# Substitutions in a nanobody against a bacterial zinc ribbon protein

The target was a putative zinc ribbon domain-containing protein from bacteria.

Target sequence: MTTYKSCQSCGMPLAKDELGGGTEKDGSKSTKYCSHCYMNGEFTLPHITVDEMKERVKEKIVEFGMPKFIARMFTRNIPKLERWHSRK

Starting nanobody, numbered sequentially along the chain: DVQLVESGGGLVQAGGSLRLSCAASGFTSSDLLLYWGRQAPGKGREWVSGILVDTGSTYYADSVKGRFTISRDNAKNTLYLQMNNLKPEDTALYYCARGGEGLGPLGYWGQGTQVTVSS

Co-folded model of the target and the binder:
């Protein structure tokens, strides 16, 4: 069974999520999404675009104090995360 | 999966020096950034210094620039932080961390080592 190391919505590490992961509708912990992105089987910001998520994550990285180019470097991979894949 | 173990913290008087070490079991070619962060009592986490894996370029928060030096020893899988001219405001839990593909920039970090600077 594949275990994700990072949130497939925002890219943040799942092992460091303070609530141990997001929640499914039945209350069980998500193995894909962090508690800030996913609750009760739904995304907390269900209508956010991938570009808006990239900007949101860049802002958090810069608030942490990292240089802006590092924020850009890490957020360019957000579109590759599972949440942002098209459904067939 | 990766173990990060910080050491070298302690009690030191203002103006003193400490060298922190971070031993890792699993720095890999997919790591892009290795860094130190800190958390002062009652405050949020703060980035201190980082090194880019590909280039070896180093970066510092303004509050530590000129006083702290980040380095690494690839043969020993060890990241270092040399802290000189320490000030009481440097008092914090210091942790090392890695960011990379699949982990993001705030990646995986260790438990930390306490640095306390007395006046």
């Amino acid at each position: 069974m594949t275990t994700y190391k990072s949130c497939q919505s925002c890219g943040m590490p799942l092992a460091k999520d303070e609530l141990g992961g997001g929640t499914e509708k039945d209350g069980s912990k998500s193995t894909k999404y962090c508690s800030h992105c996913y609750m009760n089987g739904e995304f907390t910001l269900p209508h956010i675009t991938v570009d808006e998520m990239k900007e949101r994550v860049k802002e958090k990285i810069v608030e942490f104090g990292m240089p802006k180019f590092i924020a850009r470097m890490f957020t360019r991979n957000i579109p590759k995360l599972e949440r942002w894949h098209s459904r067939k | 999966d990766v173990q990060l173990v910080e050491s070298g913290g302690g009690l030191v008087q203002a103006g003193g020096s400490l060298r922190l070490s971070c031993a890792a079991s699993g720095f890999t070619s997919s790591d892009l950034l290795l860094y130190w962060g800190r958390q002062a009592p009652g405050k949020g986490r703060e980035w201190v210094s980082g090194i880019l894996v590909d280039t070896g370029s180093t970066y510092y928060a303004d509050s530590v620039k000129g006083r702290f030096t980040i380095s690494r020893d690839n043969a020993k899988n060890t990241l270092y932080l040399q802290m000189n001219n320490l000030k009481p405001e440097d008092t914090a839990l210091y942790y090392c961390a890695r960011g990379g593909e699949g982990l993001g920039p705030l990646g995986y970090w260790g438990q930390g080592t306490q640095v306390t600077v007395s006046s």

All structures and binding effects were computed, not measured.

## Step 1: L32I and L103M

In the starting design, the first baseline, CDR1 residue L32 rested against target F74, and CDR3 residue L103 against target K5. The binder carrying L32I and L103M was predicted to roughly match the baseline in binding. Both new side chains kept those partners, as might be expected of conservative substitutions, and binder G104 gained a backbone hydrogen bond with target G11. Neither substitution was kept.

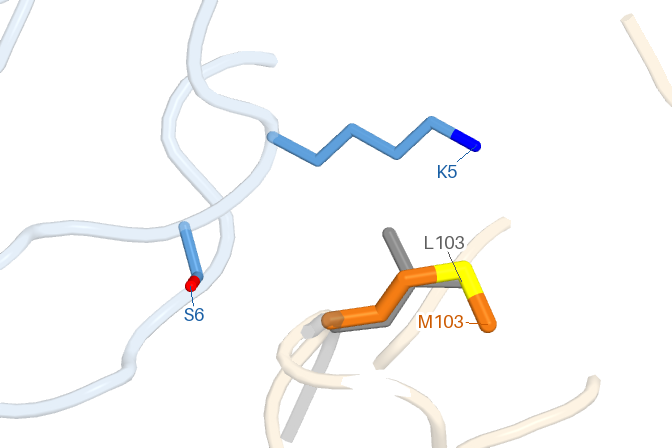
L103M near target K5 and S6, with the old side chain gray, the new one orange and target residues blue. Here and below, any dashes link polar atoms that lie close in one sampled model; the text goes by what most predictions agree on, which may be fewer bonds.

## Step 2: L52I and L103Y

L52 in CDR2 touched target M73, while L103 lay against target K5. These substitutions seemed not to matter for predicted binding, and the baseline stayed. I52 met target F69 and I70 instead, perhaps an even trade of hydrophobic contacts, and Y103 remained on target K5.

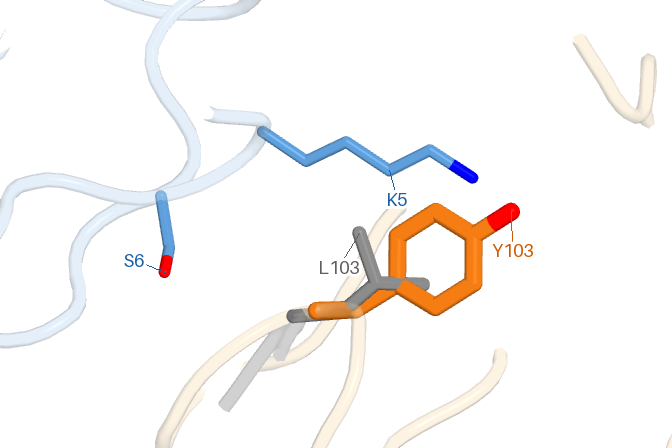
L103Y beside target K5 and S6.

## Step 3: E101D and L103N

In CDR3, E101 grazed target N77 and L103 contacted target K5. The pair was probably neutral for predicted binding and was not adopted. D101 had no stable partner, and N103 only brushed target S6 and G11. Nearby gains and losses may have cancelled, with binder L106, for example, exchanging target F64 for I61.

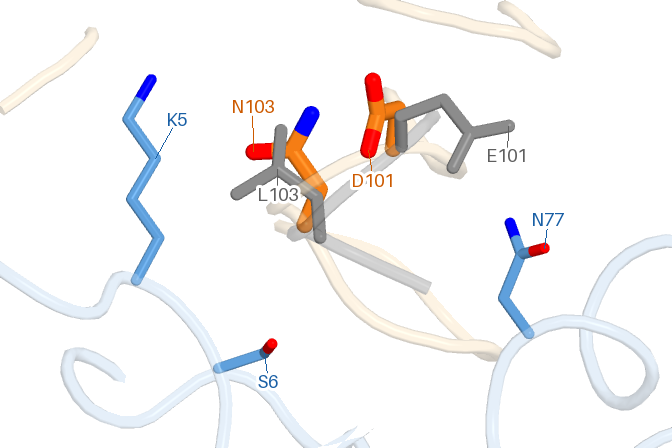
E101D and L103N with target K5, S6 and N77.

## Step 4: G104H and G107Y

Both CDR3 glycines made only faint contact, G104 with target G11 and F74, and G107 with target P13 and K16. The variant was predicted to outperform the baseline by a wide margin, and replaced it.

H104 settled against target P13, and Y107 covered target M12, P13 and K16. Rings fit well against proline and the aliphatic parts of methionine and lysine, so they probably buried surface that the glycines had left open. Their separate shares were unresolved. The gain came despite losing a salt bridge from binder D1 to target K5 and a hydrogen bond from binder G102 to target S6.

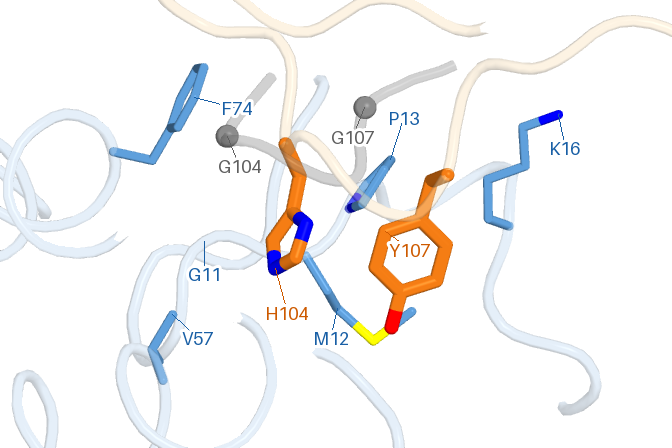
G104H and G107Y with target G11, M12, P13, K16, V57 and F74.

## Step 5: L52D and Y107L

L52 lay against target F69 and M73, and Y107 against target M12, P13 and K16. The substitutions seemed to hurt predicted binding badly and were dropped. No reliable arrangement of the complex emerged, so contacts offered no explanation. A charge beside hydrophobic residues, or the loss of the ring, could have been responsible.

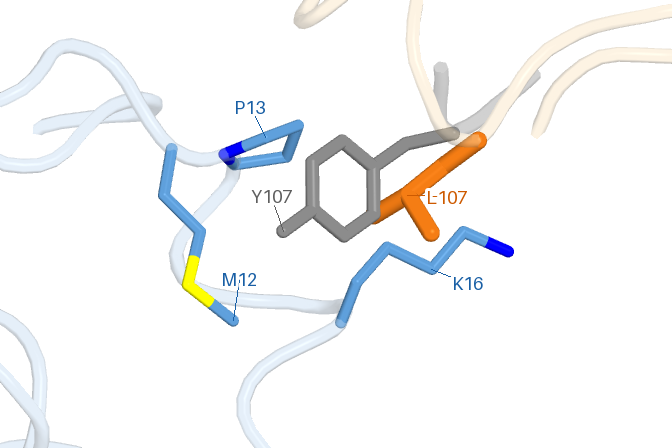
Y107L with target M12, P13 and K16.

## Step 6: L33Y and G99I

L33 in CDR1 touched target M66, I70 and F74, and G99 in CDR3 skimmed that same F74. The prediction pointed to a much worse binder, so the baseline stood. Y33 retained only target I70, and I99 met target M66. Binder L32, L52 and E101 lost their respective links to target F74, M73 and N77, suggesting that the added bulk displaced neighbours.

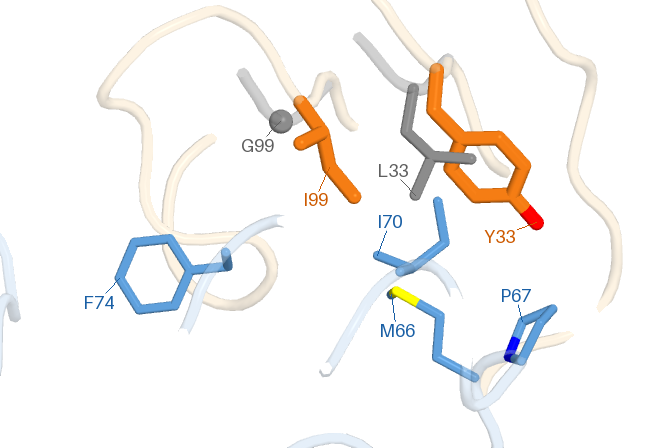
L33Y and G99I among target M66, P67, I70 and F74.

## Step 7: Y35I and Y107F

Y35 in CDR1 sat against target F64 and M66, while Y107 covered target M12, P13 and K16. This variant fell far below the baseline in predicted binding and was discarded. It could not be placed confidently on the target. Removing the ring at binder position 35 was the larger chemical change, but its effect was not isolated.

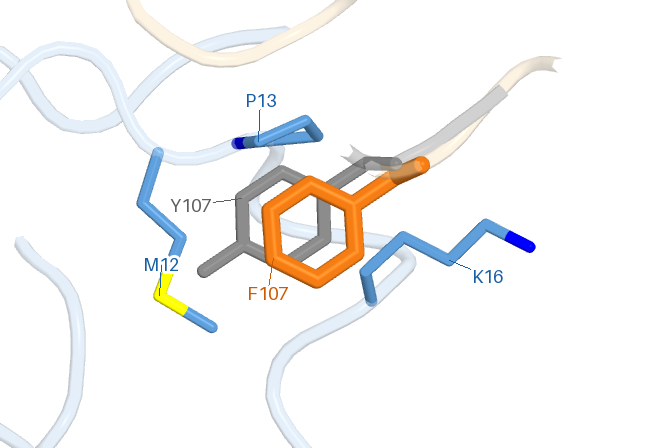
Y107F beside target M12, P13 and K16.

## Step 8: L106N and Y107V

In CDR3, L106 contacted target I61 and F64, and Y107 target M12, P13 and K16. The pair appeared very damaging to predicted binding and was not kept. The complex was too uncertain to interpret, although a polar asparagine and a short valine would plausibly cover less hydrophobic surface.

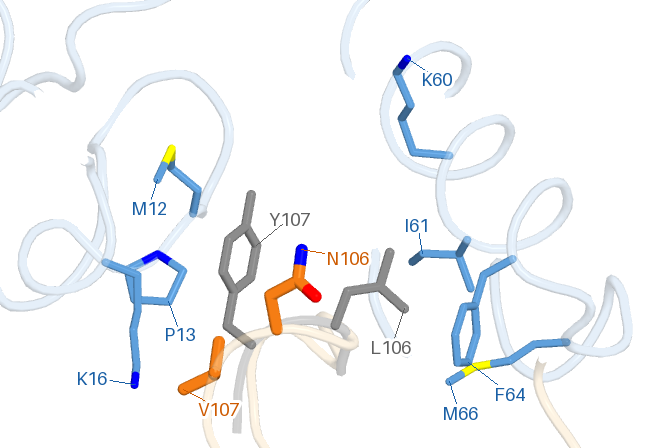
L106N and Y107V laid onto the earlier design's pose, with target M12, P13, K16, I61 and F64.

## Step 9: L103M and P105A

By now L103 only grazed target F74, while P105, also in CDR3, rested on target I61, M66 and F74. The result was probably a better binder, according to the prediction, and became the baseline.

M103 reached target C10, M12, V57 and K60 and formed a backbone hydrogen bond with that C10. A105 kept target I61 and F74. Framework W47 gained target F69 and I70 but lost its backbone bond to target F64. L103M had brought no gain in step 1, so removing the proline, or the earlier addition of the rings, may have let the loop seat the flexible methionine differently.

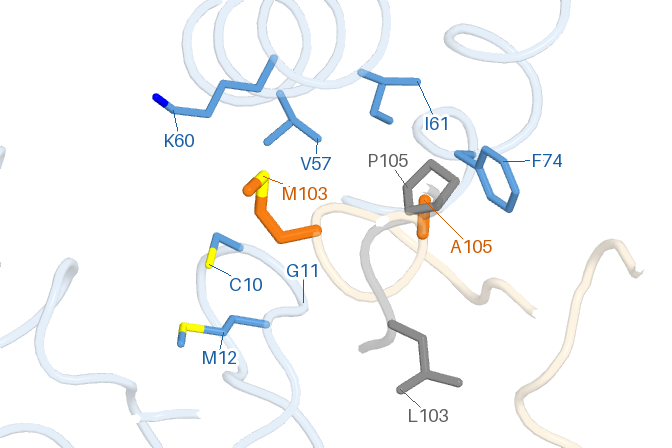
L103M and P105A, with the old binder laid onto the new pose, near target C10, M12, V57, K60, I61 and F74.

## Step 10: L52E and L106W

L52 had slight contact with target M73, and L106 nestled against target K60, I61 and F64. The variant was predicted to underperform the baseline severely and was set aside. E52 touched target M73 and formed a salt bridge with target R76, but W106 kept only target F64. Tryptophan may have been too large for the leucine's site, outweighing any benefit from the charge pair.

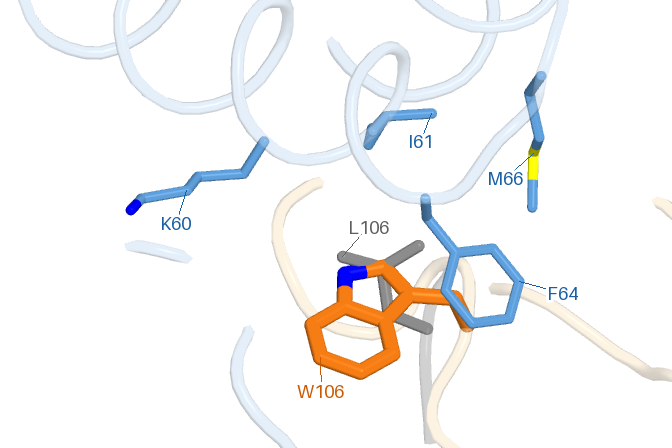
L106W with target K60, I61, F64 and M66.

## Step 11: E101G and M103I

E101 lay along target T75, N77 and I78 and hydrogen-bonded to the target backbone at R76, N77 and I78. M103 engaged target C10, M12, V57 and K60. Replacing both seemed to hurt predicted binding greatly, and the baseline stayed. No dependable pose was found. Glycine lacks the carboxylate that accepts backbone hydrogen bonds, and branched isoleucine lacks methionine's reach, so either could have contributed.

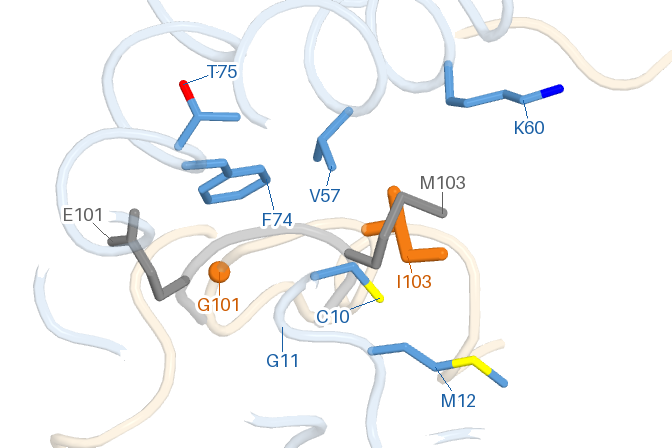
E101G and M103I with target C10, M12, V57, K60, F74 and T75.

## Step 12: G102M and Y107F

G102 in CDR3 shared a backbone hydrogen bond with target F74, and Y107 covered target M12, P13 and K16. The computed outcome was a probably much weaker binder, which was dropped. M102 kept the bond and added target G11, N77, I78 and L81, while F107 kept the tyrosine's partners. However, binder W47, Y59 and E101 lost target F69, M73 and T75, respectively. Crowding or the missing hydroxyl might have mattered, but the contacts did not clearly explain so large a drop.

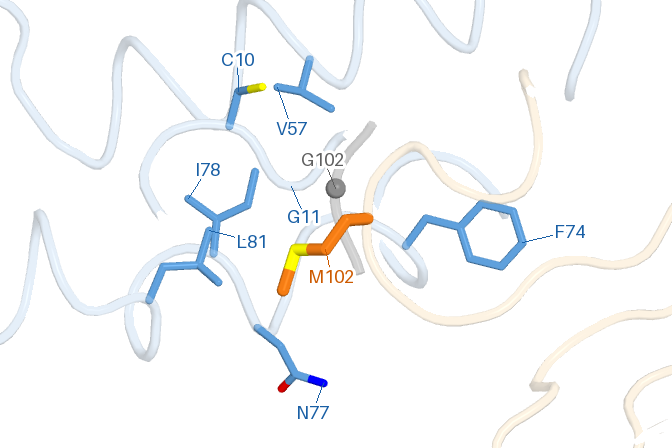
G102M among target G11, F74, N77, I78 and L81.

## Step 13: L32I and L52S

L32 leaned on target F74, and L52 only brushed target M73. The binder carrying both substitutions was predicted to outperform the baseline and took its place. I32 stayed on target F74, and S52 had no consistent partner, so the contacts did not explain the gain. Serine may have suited a little-used position better than a hydrophobic leucine, but neither substitution was tested alone.

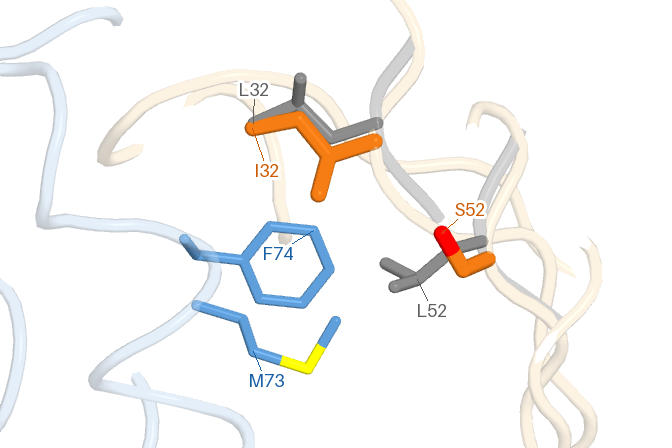
L32I and L52S with target M73 and F74.

## Step 14: L33R and Y107W

L33 touched target I70 and F74, and Y107 target M12, P13 and K16. These substitutions seemed to weaken predicted binding sharply and were rejected. The binder's placement was uncertain. Arginine would have brought charge to a hydrophobic patch, and tryptophan may have overfilled the tyrosine's site.

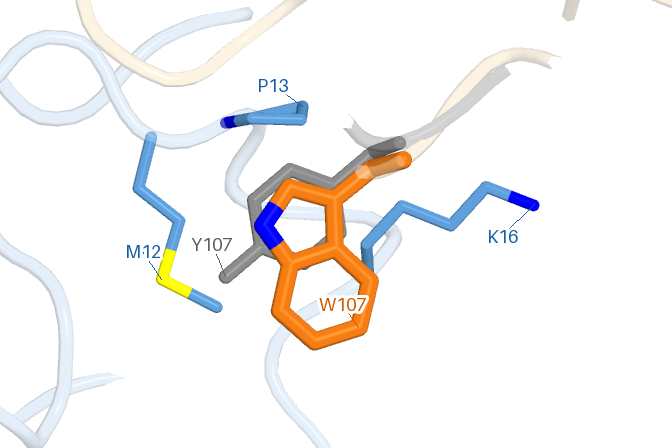
Y107W beside target M12, P13 and K16.

## Step 15: L33Y and Y108F

L33 contacted target I70 and F74, while Y108 in CDR3 lay on target P13 and K16. By prediction this was probably a far worse binder, and the baseline held. Both residues kept their partners and Y33 added target M73, but binder W47 lost target M66 and its backbone bond with target G65. As in step 6, a tyrosine at position 33 may have disturbed its surroundings, though each time another substitution accompanied it.

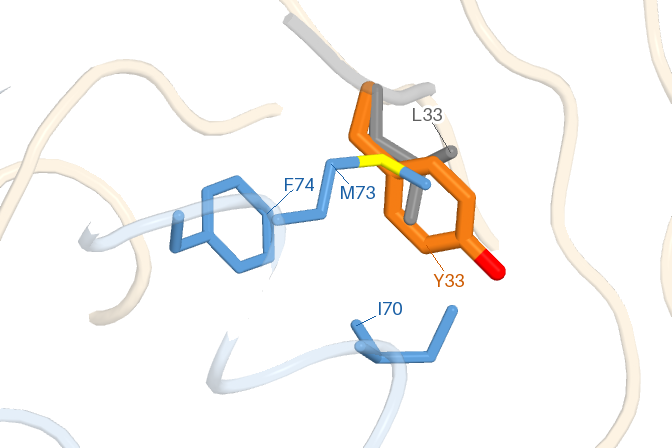
L33Y with target I70, M73 and F74.

## Step 16: I32A and A105V

I32 rested on target F74, and A105 on target I61 and F74. The variant trailed the baseline by far in modelled binding and was not kept. A32 still touched target F74, whereas V105 exchanged it for target M66. Binder Y35 also lost target F74, and binder W47 and E101 lost hydrogen bonds to target G65 and I78. The branched valine may have wedged the surfaces apart, though the smaller A32 could also have contributed.

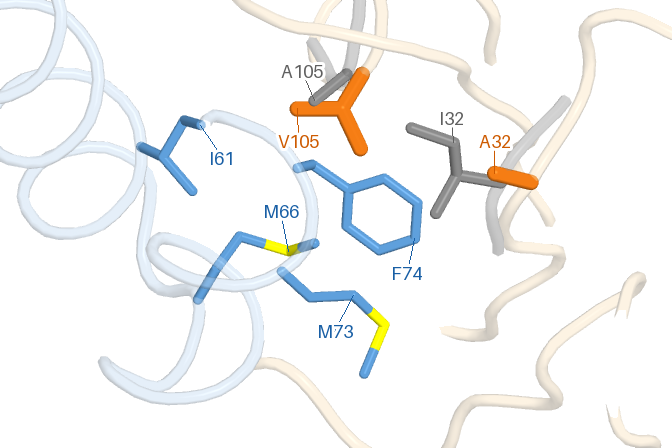
I32A and A105V with target I61, M66, M73 and F74.

## Step 17: G100V and L106V

G100 in CDR3 skimmed target F74, and L106 met target K60, I61 and F64. The pair seemed very harmful to predicted binding and was discarded. With no trustworthy pose, the cause remained open. Valine could have restricted the loop at position 100 or fallen short of the target at 106.

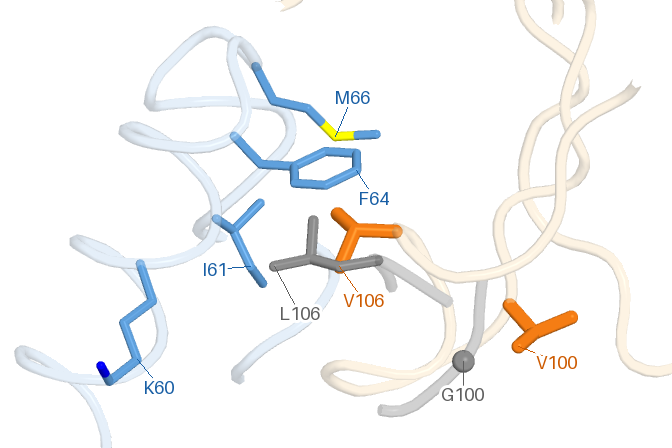
G100V and L106V with target K60, I61, F64 and M66.

## The final design

The best design came from step 13 and carried L32I, L52S, L103M, G104H, P105A and G107Y. It was predicted to bind far better than the starting nanobody, with a confidently modelled interface.

Final sequence: DVQLVESGGGLVQAGGSLRLSCAASGFTSSDILLYWGRQAPGKGREWVSGISVDTGSTYYADSVKGRFTISRDNAKNTLYLQMNNLKPEDTALYYCARGGEGMHALYYWGQGTQVTVSS

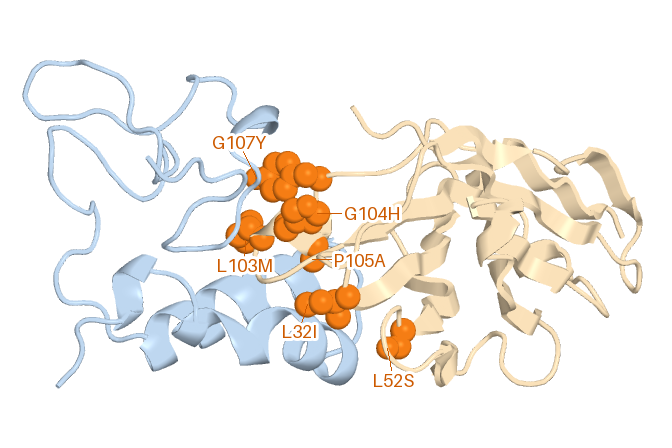
The whole final complex, with the target pale blue, the binder pale orange and side chains that differ from the start as orange spheres.

## What the predictions favored

The predictions favored a CDR3 that covered the target's nonpolar surface closely. Binder rings H104, Y107 and Y108 gathered around target P13, with the tyrosines also reaching K16. A long, flexible M103, a small A105 and a medium-sized L106 fitted the target helix spanning V57 to F64. Binder E101 supplied hydrogen bonds to the target backbone at N77 and I78, while the backbones of binder residues 102 to 104 bonded to target F74, C10 and G11.

Outside CDR3, the binder's aliphatic I32 and L33 and aromatic Y35, W47 and Y59 covered the target patch of M66, F69, I70, M73 and F74. Binder position 52 did not need a large side chain.

Because substitutions came in pairs, the warnings were tentative for any single position. The predictions disfavored binders with tyrosine or arginine at 33, acidic residues at 52, larger residues replacing G99, G100, G102 or A105, or the substitutions Y35I and E101G with their partners. Every variant that replaced L106 or Y107 was predicted to bind far worse.